User: The surface this nanobody covers is a largely helical face of a YdhG-like domain-containing protein from Lactobacillales.

Target: MNTFTEFISAIEDPKHRARVEEVLTWVSETFPQLKTRIAWNQPMFTDHGTFIVGFSISKKHMAFTPEEAGISHFEDDLKAAKIDHTKGIVRMPWDQPFNYELLKQMIEFNIQDKAKIDKFWRPVKRT

Starting binder: EVQLVESGGGLVQAGESLRLSCAASGSLEAYVTVGWYRQPPGKQREGVAAILNSGTINYAESVKGRFAISKANAKNTVYLQMNSLRPEDTAVYYCKVAKLLQSYWGQGTQVTVSS

Predicted structure:
């Protein structure tokens, strides 16, 4: 699959499909400088060639990743708000309202933090 | 493909209210977001308020509690009620509708708030 429209069209559940279209449209509208691409069959947004945020779905949730650094930066906020997450993704259950404020903050963080990164991914940091 | 025409702008004094309207030439239900943006003099265009098709409403922090967005789908019209206006609200206000990778803008309406 090569476009966001193809990704959305492949979603069988109409309510999940509508939410995904809403969230991806919202990112485009809120951050018009970001460019879209599909990688690993997932919709992604980039800035000057660097990865900012990517999205995926499962049976129970929509998920997004701001890379591990984005999750670790917001770790205390995620825990305080009891937001389901792993080291690499934030999970947004379909049966709950989507947390646009969190998504906005994570995208804003990555745009600023990665302003001078030319590679697609951040280097893995161990210290 | 859709045309948007804003109205209701003008010159007002600080503390007064205005109601902006945006008439669309087609159904607002065809779009995922419907919203208002503004461009203050000498500044970049910024988001003010938006309604998502889920019913979620987003406001810029600077207008929360003072502005209210609404829409009337039967009239293909979106509104912005602007209360307690301040001189910093002076801008050209634009209506916008969007769906994935497609968006359409109105021509804009001037709002000027004098102190």
């Amino acid at each position: 699959m090569n476009t966001f429209t193809e990704f959305i069209s492949a979603i069988e559940d109409p309510k999940h499909r509508a939410r995904v279209e809403e969230v991806l449209t919202w990112v485009s509208e809120t951050f018009p400088q970001l460019k879209t691409r599909i990688a690993w069959n997932q919709p992604m947004f980039t800035d000057h060639g660097t990865f900012i945020v990517g999205f995926s779905i499962s049976k129970k949730h929509m998920a997004f990743t701001p890379e591990e650094a984005g999750i670790s930066h917001f770790e205390d906020d995620l825990k305080a708000a009891k937001i389901d997450h792993t080291k690499g993704i934030v999970r947004m259950p379909w049966d709950q309202p989507f947390n646009y404020e969190l998504l906005k903050q994570m995208i804003e963080f990555n745009i600023q933090d990665k302003a001078k990164i030319d590679k697609f991914w951040r280097p893995v940091k161990r210290t | 493909e859709v045309q948007l025409v804003e109205s209701g702008g003008g010159l007002v004094q600080a503390g007064e209210s205005l109601r902006l309207s945006c008439a669309a030439s087609g159904s607002l239900e065809a779009y995922v977001t419907v919203g208002w943006y503004r461009q203050p003099p000498g500044k970049q265009r910024e988001g003010v308020a938006a309604i998502l098709n889920s019913g979620t409403i987003n406001y810029a922090e600077s207008v929360k509690g003072r502005f209210a967005i609404s829409k009337a789908n039967a009239k293909n019209t979106v509104y912005l009620q602007m209360n307690s206006l301040r001189p910093e609200d002076t801008a050209v206000y634009y209506c916008k509708v969007a769906k994935l990778l497609q968006s359409y803008w109105g021509q804009g309406t001037q709002v000027t708030v004098s102190s």

What does that surface offer?

Model: A helix presents acidic Glu21, Glu22 and Glu29 alongside Thr25 and Trp26, with the target's Tyr100 nearby. The binder meets them with its three CDR loops and framework Tyr37. Numbering is sequential along each chain, not by an antibody scheme. All structures and binding effects here are computed, not measured.

User: Each step changes the best design so far. Is Ser54Lys expected to enhance or reduce affinity?

Model: It is expected to reduce it. Ser54, in CDR2, hydrogen-bonds to the target's Glu22 through both backbone and side chain. Lysine might seem to suit an acid, but the variant has no reliable pose, perhaps because a long chain cannot replace that short-range bond.

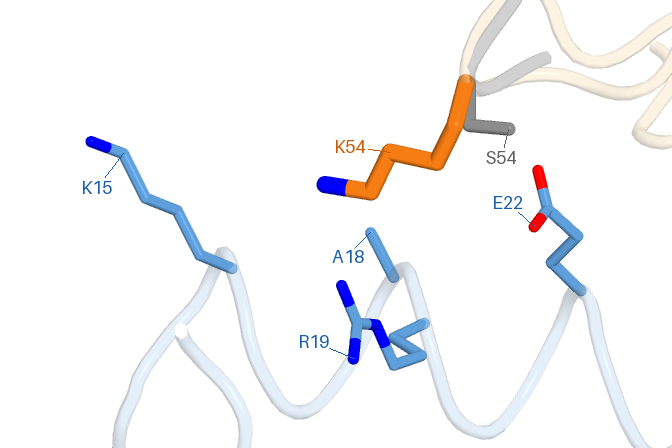
Ser54Lys overlaid on the earlier pose near target Ala18, Arg19 and Glu22, with the old side chain gray, the new one orange and target residues blue. In every panel, a dashed line is a polar contact in that particular model; the discussion ignores those that don't recur across predictions.

User: What's the binding outcome of Leu52Phe?

Model: A predicted reduction. Leu52, in CDR2, rests against the target's Glu22, Trp26 and Tyr100. Phenylalanine leaves the placement uncertain, so its rigid ring may fit poorly there.

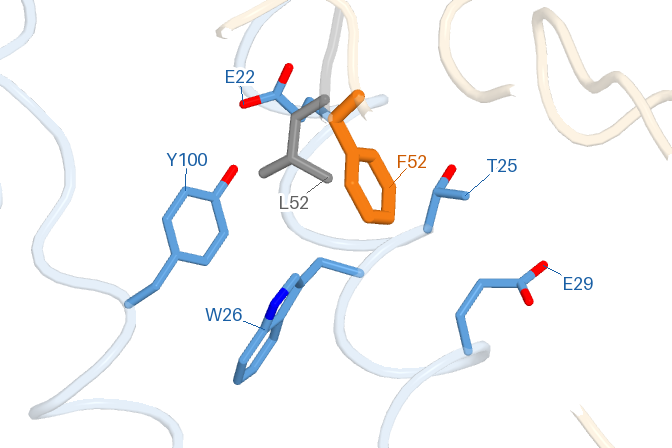
Leu52Phe with target Glu22, Trp26 and Tyr100.

User: Suppose Leu52Ala/Lys96Arg/Leu100Ile were introduced. What would happen to binding?

Model: It would probably weaken. Besides shrinking Leu52, this alters two CDR3 residues: Lys96, which forms a salt bridge with the target's Glu29, and Leu100, which touches its Phe4 and Leu24. No dependable pose emerges, and no single change can be blamed.

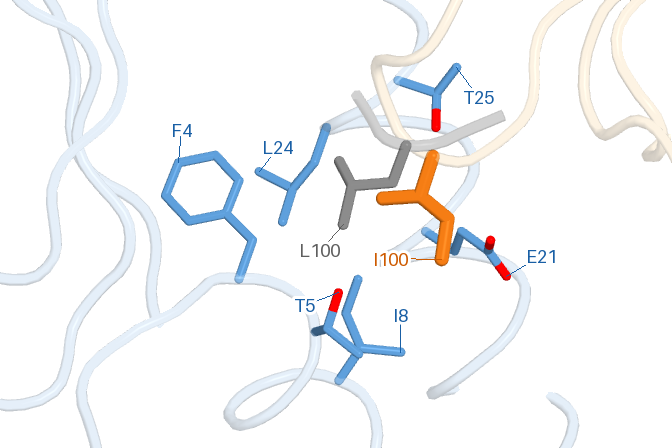
Leu100Ile overlaid on the earlier pose near target Phe4, Ile8 and Leu24.

User: Does Thr33Ile reduce binding?

Model: No, it is predicted to increase it greatly. Thr33, in CDR1, only grazes the target's Thr25 and Glu29, while isoleucine sits against both and reaches Trp26. The larger, nonpolar side chain probably fills spare room. Ile33 is carried forward.

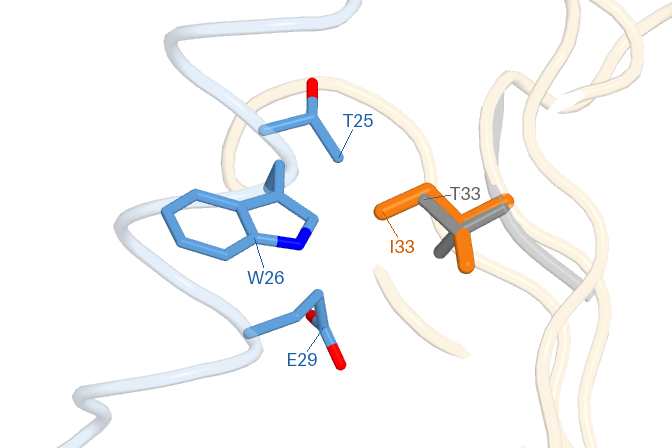
Thr33Ile with target Thr25, Trp26 and Glu29.

User: Is Val32Tyr/Lys99Phe/Leu100Phe expected to enhance or reduce affinity?

Model: It is expected to reduce it sharply. Val32, in CDR1, lies against the target's Glu21, Glu22 and Thr25. In CDR3, Lys99 skims Glu21 and Thr25, while Leu100 now touches Phe4, Ile8 and Leu24 and has a backbone hydrogen bond to Thr25. The added rings may crowd the interface, but the pose is uncertain and their effects are inseparable.

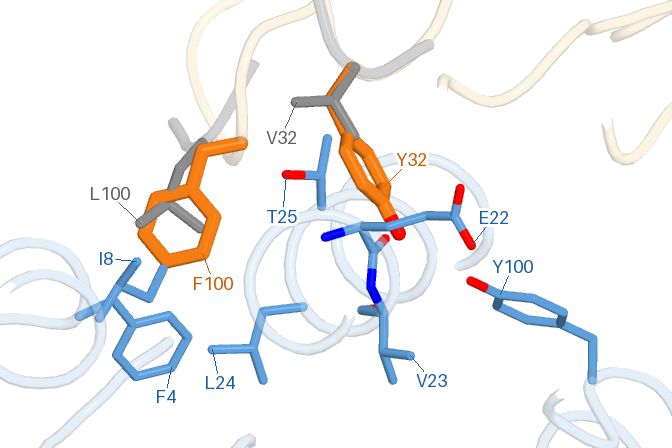
Leu100Phe and Val32Tyr overlaid on the earlier pose near target Phe4, Glu22, Leu24 and Thr25.

User: What's the binding outcome of Val32Leu?

Model: A large predicted reduction. Valine's fit against the target's Glu21, Glu22 and Thr25 gives way to no trustworthy pose. Leucine is just one carbon larger, which suggests tight space.

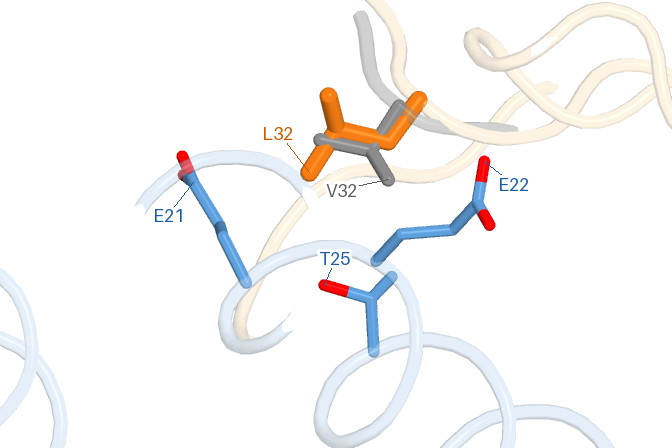
Val32Leu with target Glu21, Glu22 and Thr25.

User: Suppose Ser54Thr were introduced. What would happen?

Model: Binding would probably weaken a great deal. Threonine keeps serine's hydrogen bonds to the target's Glu22 and also presses against it, so the contacts don't explain the loss. The extra methyl may strain the loop.

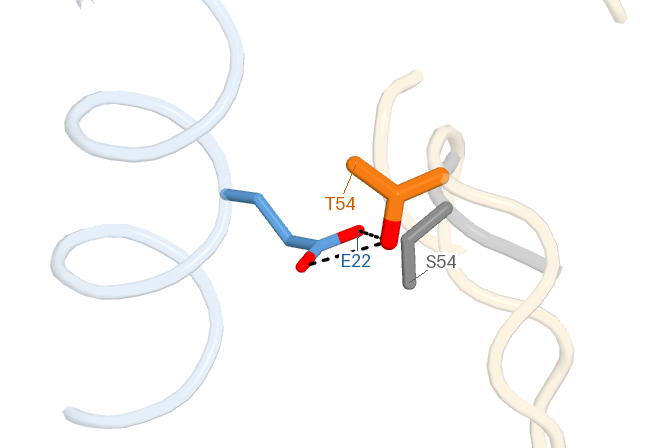
Ser54Thr with target Glu22.

User: Does Val32Pro reduce binding?

Model: No, predicted binding rises substantially. Proline touches the same target residues as valine: Glu21, Glu22 and Thr25. Elsewhere, the binder's Lys99 gains a salt bridge with Glu21, and its Leu100 leaves Phe4 and meets Glu21. The compact ring may steady CDR1 and let CDR3 settle differently. Pro32 joins Ile33 in the best design so far.

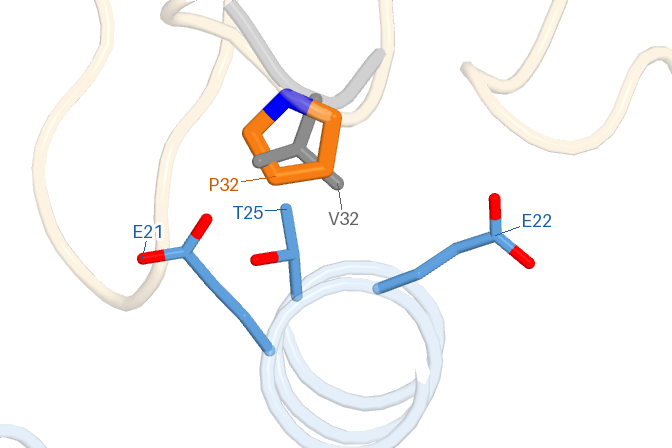
Val32Pro with target Glu21, Glu22 and Thr25.

User: Is Leu100His expected to enhance or reduce affinity?

Model: It is expected to reduce it markedly. Histidine keeps the backbone bond to the target's Thr25, but trades leucine's contacts with Ile8 and Glu21 for Phe4 and Thr25. A polar ring probably suits this partly greasy patch poorly.

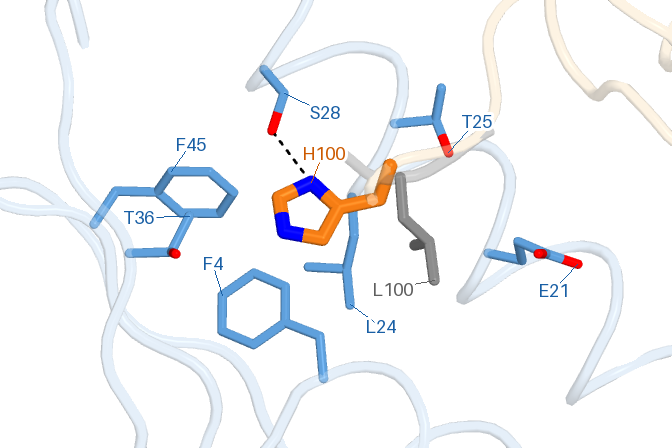
Leu100His with target Phe4, Glu21, Leu24 and Thr25.

User: What's the binding outcome of Thr56Val/Asn58Gln/Lys99Arg?

Model: A predicted improvement. In CDR2, Thr56 and Asn58 by now only brush the target's Tyr100 and Trp26, respectively. Nonpolar Val56 settles against Tyr100, and the longer Gln58 lies against Trp26 and hydrogen-bonds to it. Arg99 keeps lysine's salt bridge with Glu21. All three are carried forward, though this step cannot divide the credit.

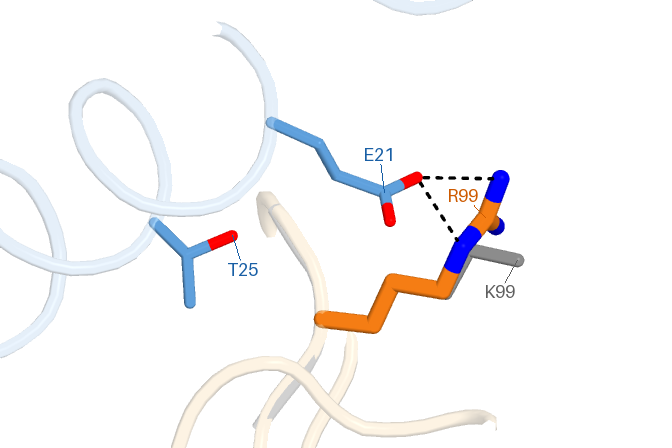
Lys99Arg with target Glu21 and Thr25.

User: Suppose Arg99Gly were introduced. What would happen?

Model: Probably little change in binding. The salt bridge with the target's Glu21 disappears, and glycine scarcely reaches Thr25. The binder's Leu100 moves from Glu21 to Phe4 and Leu24, which may compensate. The bridge looks dispensable, though the best design so far keeps Arg99.

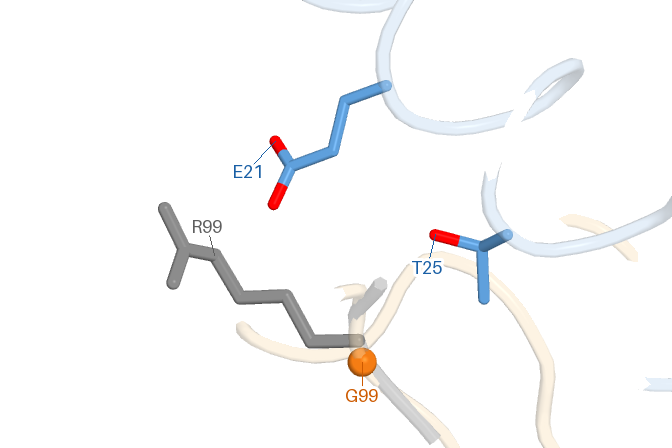
Arg99Gly with target Glu21 and Thr25.

User: Does Arg99Pro reduce binding?

Model: Yes, a steep drop is predicted. As with glycine, the bridge goes and the binder's Leu100 shifts toward the target's Phe4 and Leu24. Here, though, Leu100 also loses Ile8 and its backbone bond to Thr25, despite resting against that residue. Proline's constrained backbone probably distorts CDR3.

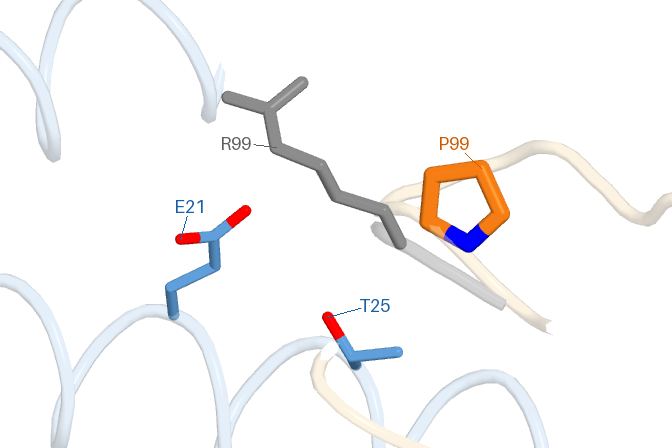
Arg99Pro with target Glu21 and Thr25.

User: Is Pro32Tyr expected to enhance or reduce affinity?

Model: It is expected to reduce it strongly. Tyrosine keeps proline's partners, reaches the target's Ala18 and hydrogen-bonds to Glu21, while the binder's Leu100 gains Phe4 and Leu24. These added contacts don't explain the loss, but as with leucine, the position seems to resist bulk.

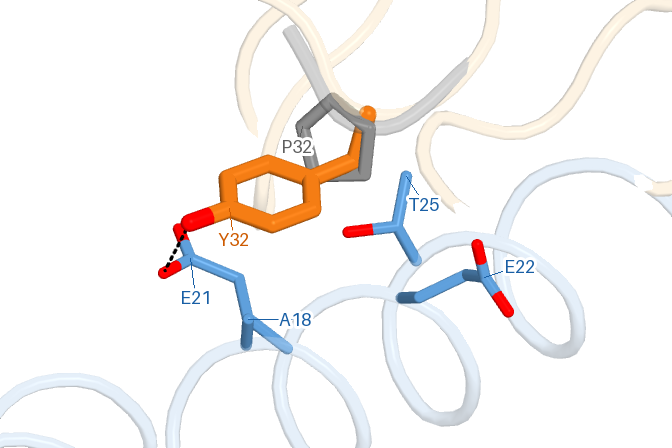
Pro32Tyr with target Ala18, Glu21, Glu22 and Thr25.

User: What's the binding outcome of Lys96Ala?

Model: A large predicted reduction. Lysine's salt bridge with the target's Glu29 vanishes, and alanine makes no lasting contact. That acid may be left at the interface without a balancing charge.

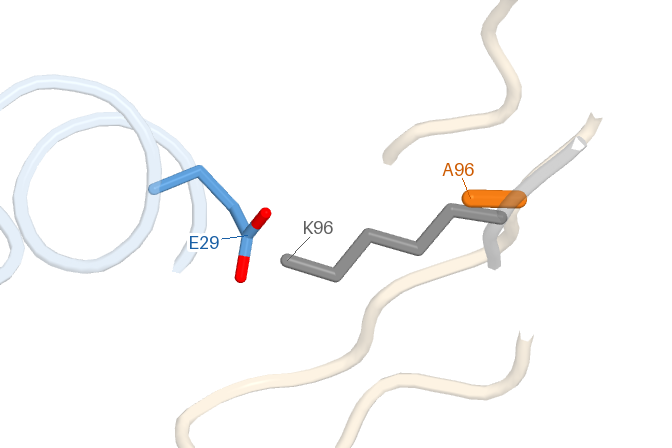
Lys96Ala with target Glu29.

User: Suppose Lys96Asn were introduced. What would happen?

Model: Binding would probably weaken severely. Asparagine hardly reaches the target's Glu29, and the binder's Ile33 loses its contact there too. A short, neutral polar group appears unable to replace lysine's reach and charge.

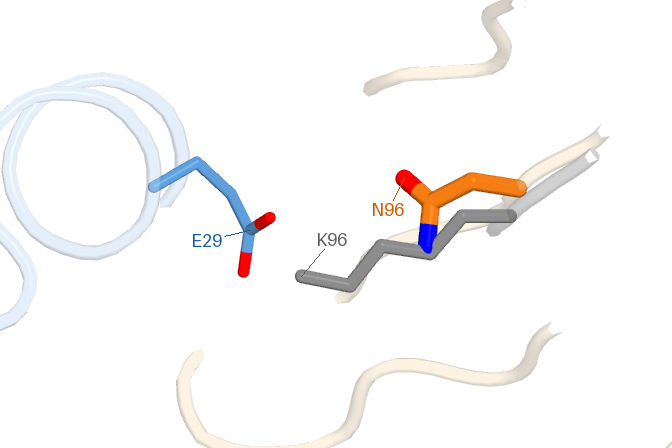
Lys96Asn with target Glu29.

User: Does Leu100Phe reduce binding?

Model: Yes, it is predicted to. Phenylalanine preserves leucine's contacts with the target's Ile8 and Glu21 and the backbone bond to Thr25, but the binder's Val56 loses the target's Tyr100. The ring may nudge the whole binder, though staying nonpolar could explain why it costs less than histidine.

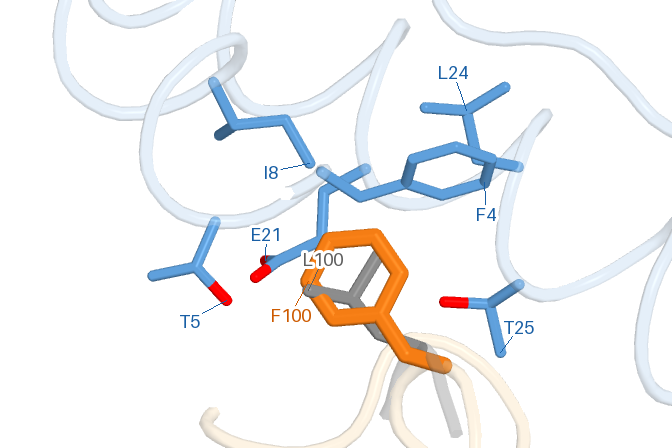
Leu100Phe with target Ile8, Glu21 and Thr25.

User: Is Gln58Val expected to enhance or reduce affinity?

Model: It is expected to reduce it. Glutamine lies against the target's Trp26 and hydrogen-bonds to it, whereas valine, shorter and with no polar group, holds no stable contact. Gln58 stays.

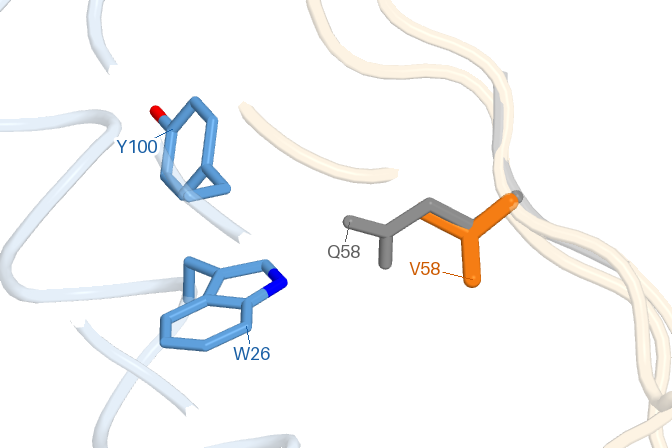
Gln58Val with target Trp26 and Tyr100.

User: Which design comes out best overall?

Model: The one carrying Val32Pro/Thr33Ile/Thr56Val/Asn58Gln/Lys99Arg. It is predicted to bind far better than the starting binder, with a confidently modelled interface.

Final binder: EVQLVESGGGLVQAGESLRLSCAASGSLEAYPIVGWYRQPPGKQREGVAAILNSGVIQYAESVKGRFAISKANAKNTVYLQMNSLRPEDTAVYYCKVARLLQSYWGQGTQVTVSS

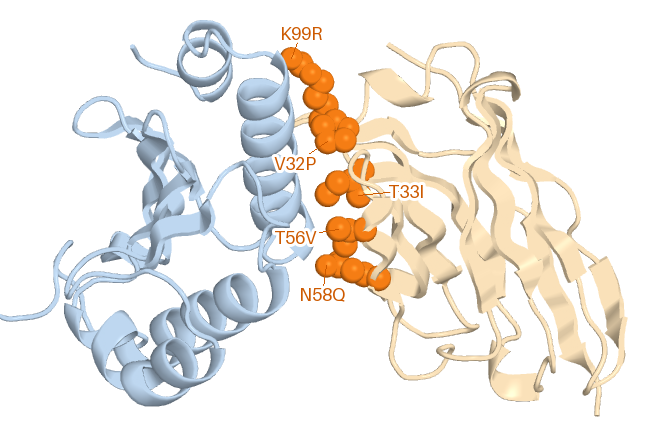
The whole final complex, with the target pale blue, the binder pale orange and side chains that differ from the start as orange spheres.

User: What does this target want from a binder?

Model: The predictions favor a close fit along the helix from Glu21 to Glu29. The large gains come from the binder's CDR1: compact proline at 32 against the target's Glu21, Glu22 and Thr25, and nonpolar isoleucine at 33 against Thr25, Trp26 and Glu29.

Among the target's acids, Glu29 favors a long, positive partner in Lys96, alongside a hydrogen bond from Tyr37, and Glu22 favors the small hydroxyl side chain of Ser54. The salt bridge from binder position 99 to Glu21 appears optional.

Around these, the predictions favor leucine at binder positions 52 and 100, and glutamine at 58 to reach the target's Trp26. Val56 suits the target's Tyr100, though its own contribution is never isolated. They argue against bulk at binder positions 32 and 54, aromatic rings at 52 and 100, proline at 99, and removing the charge at 96, even when a change adds contacts.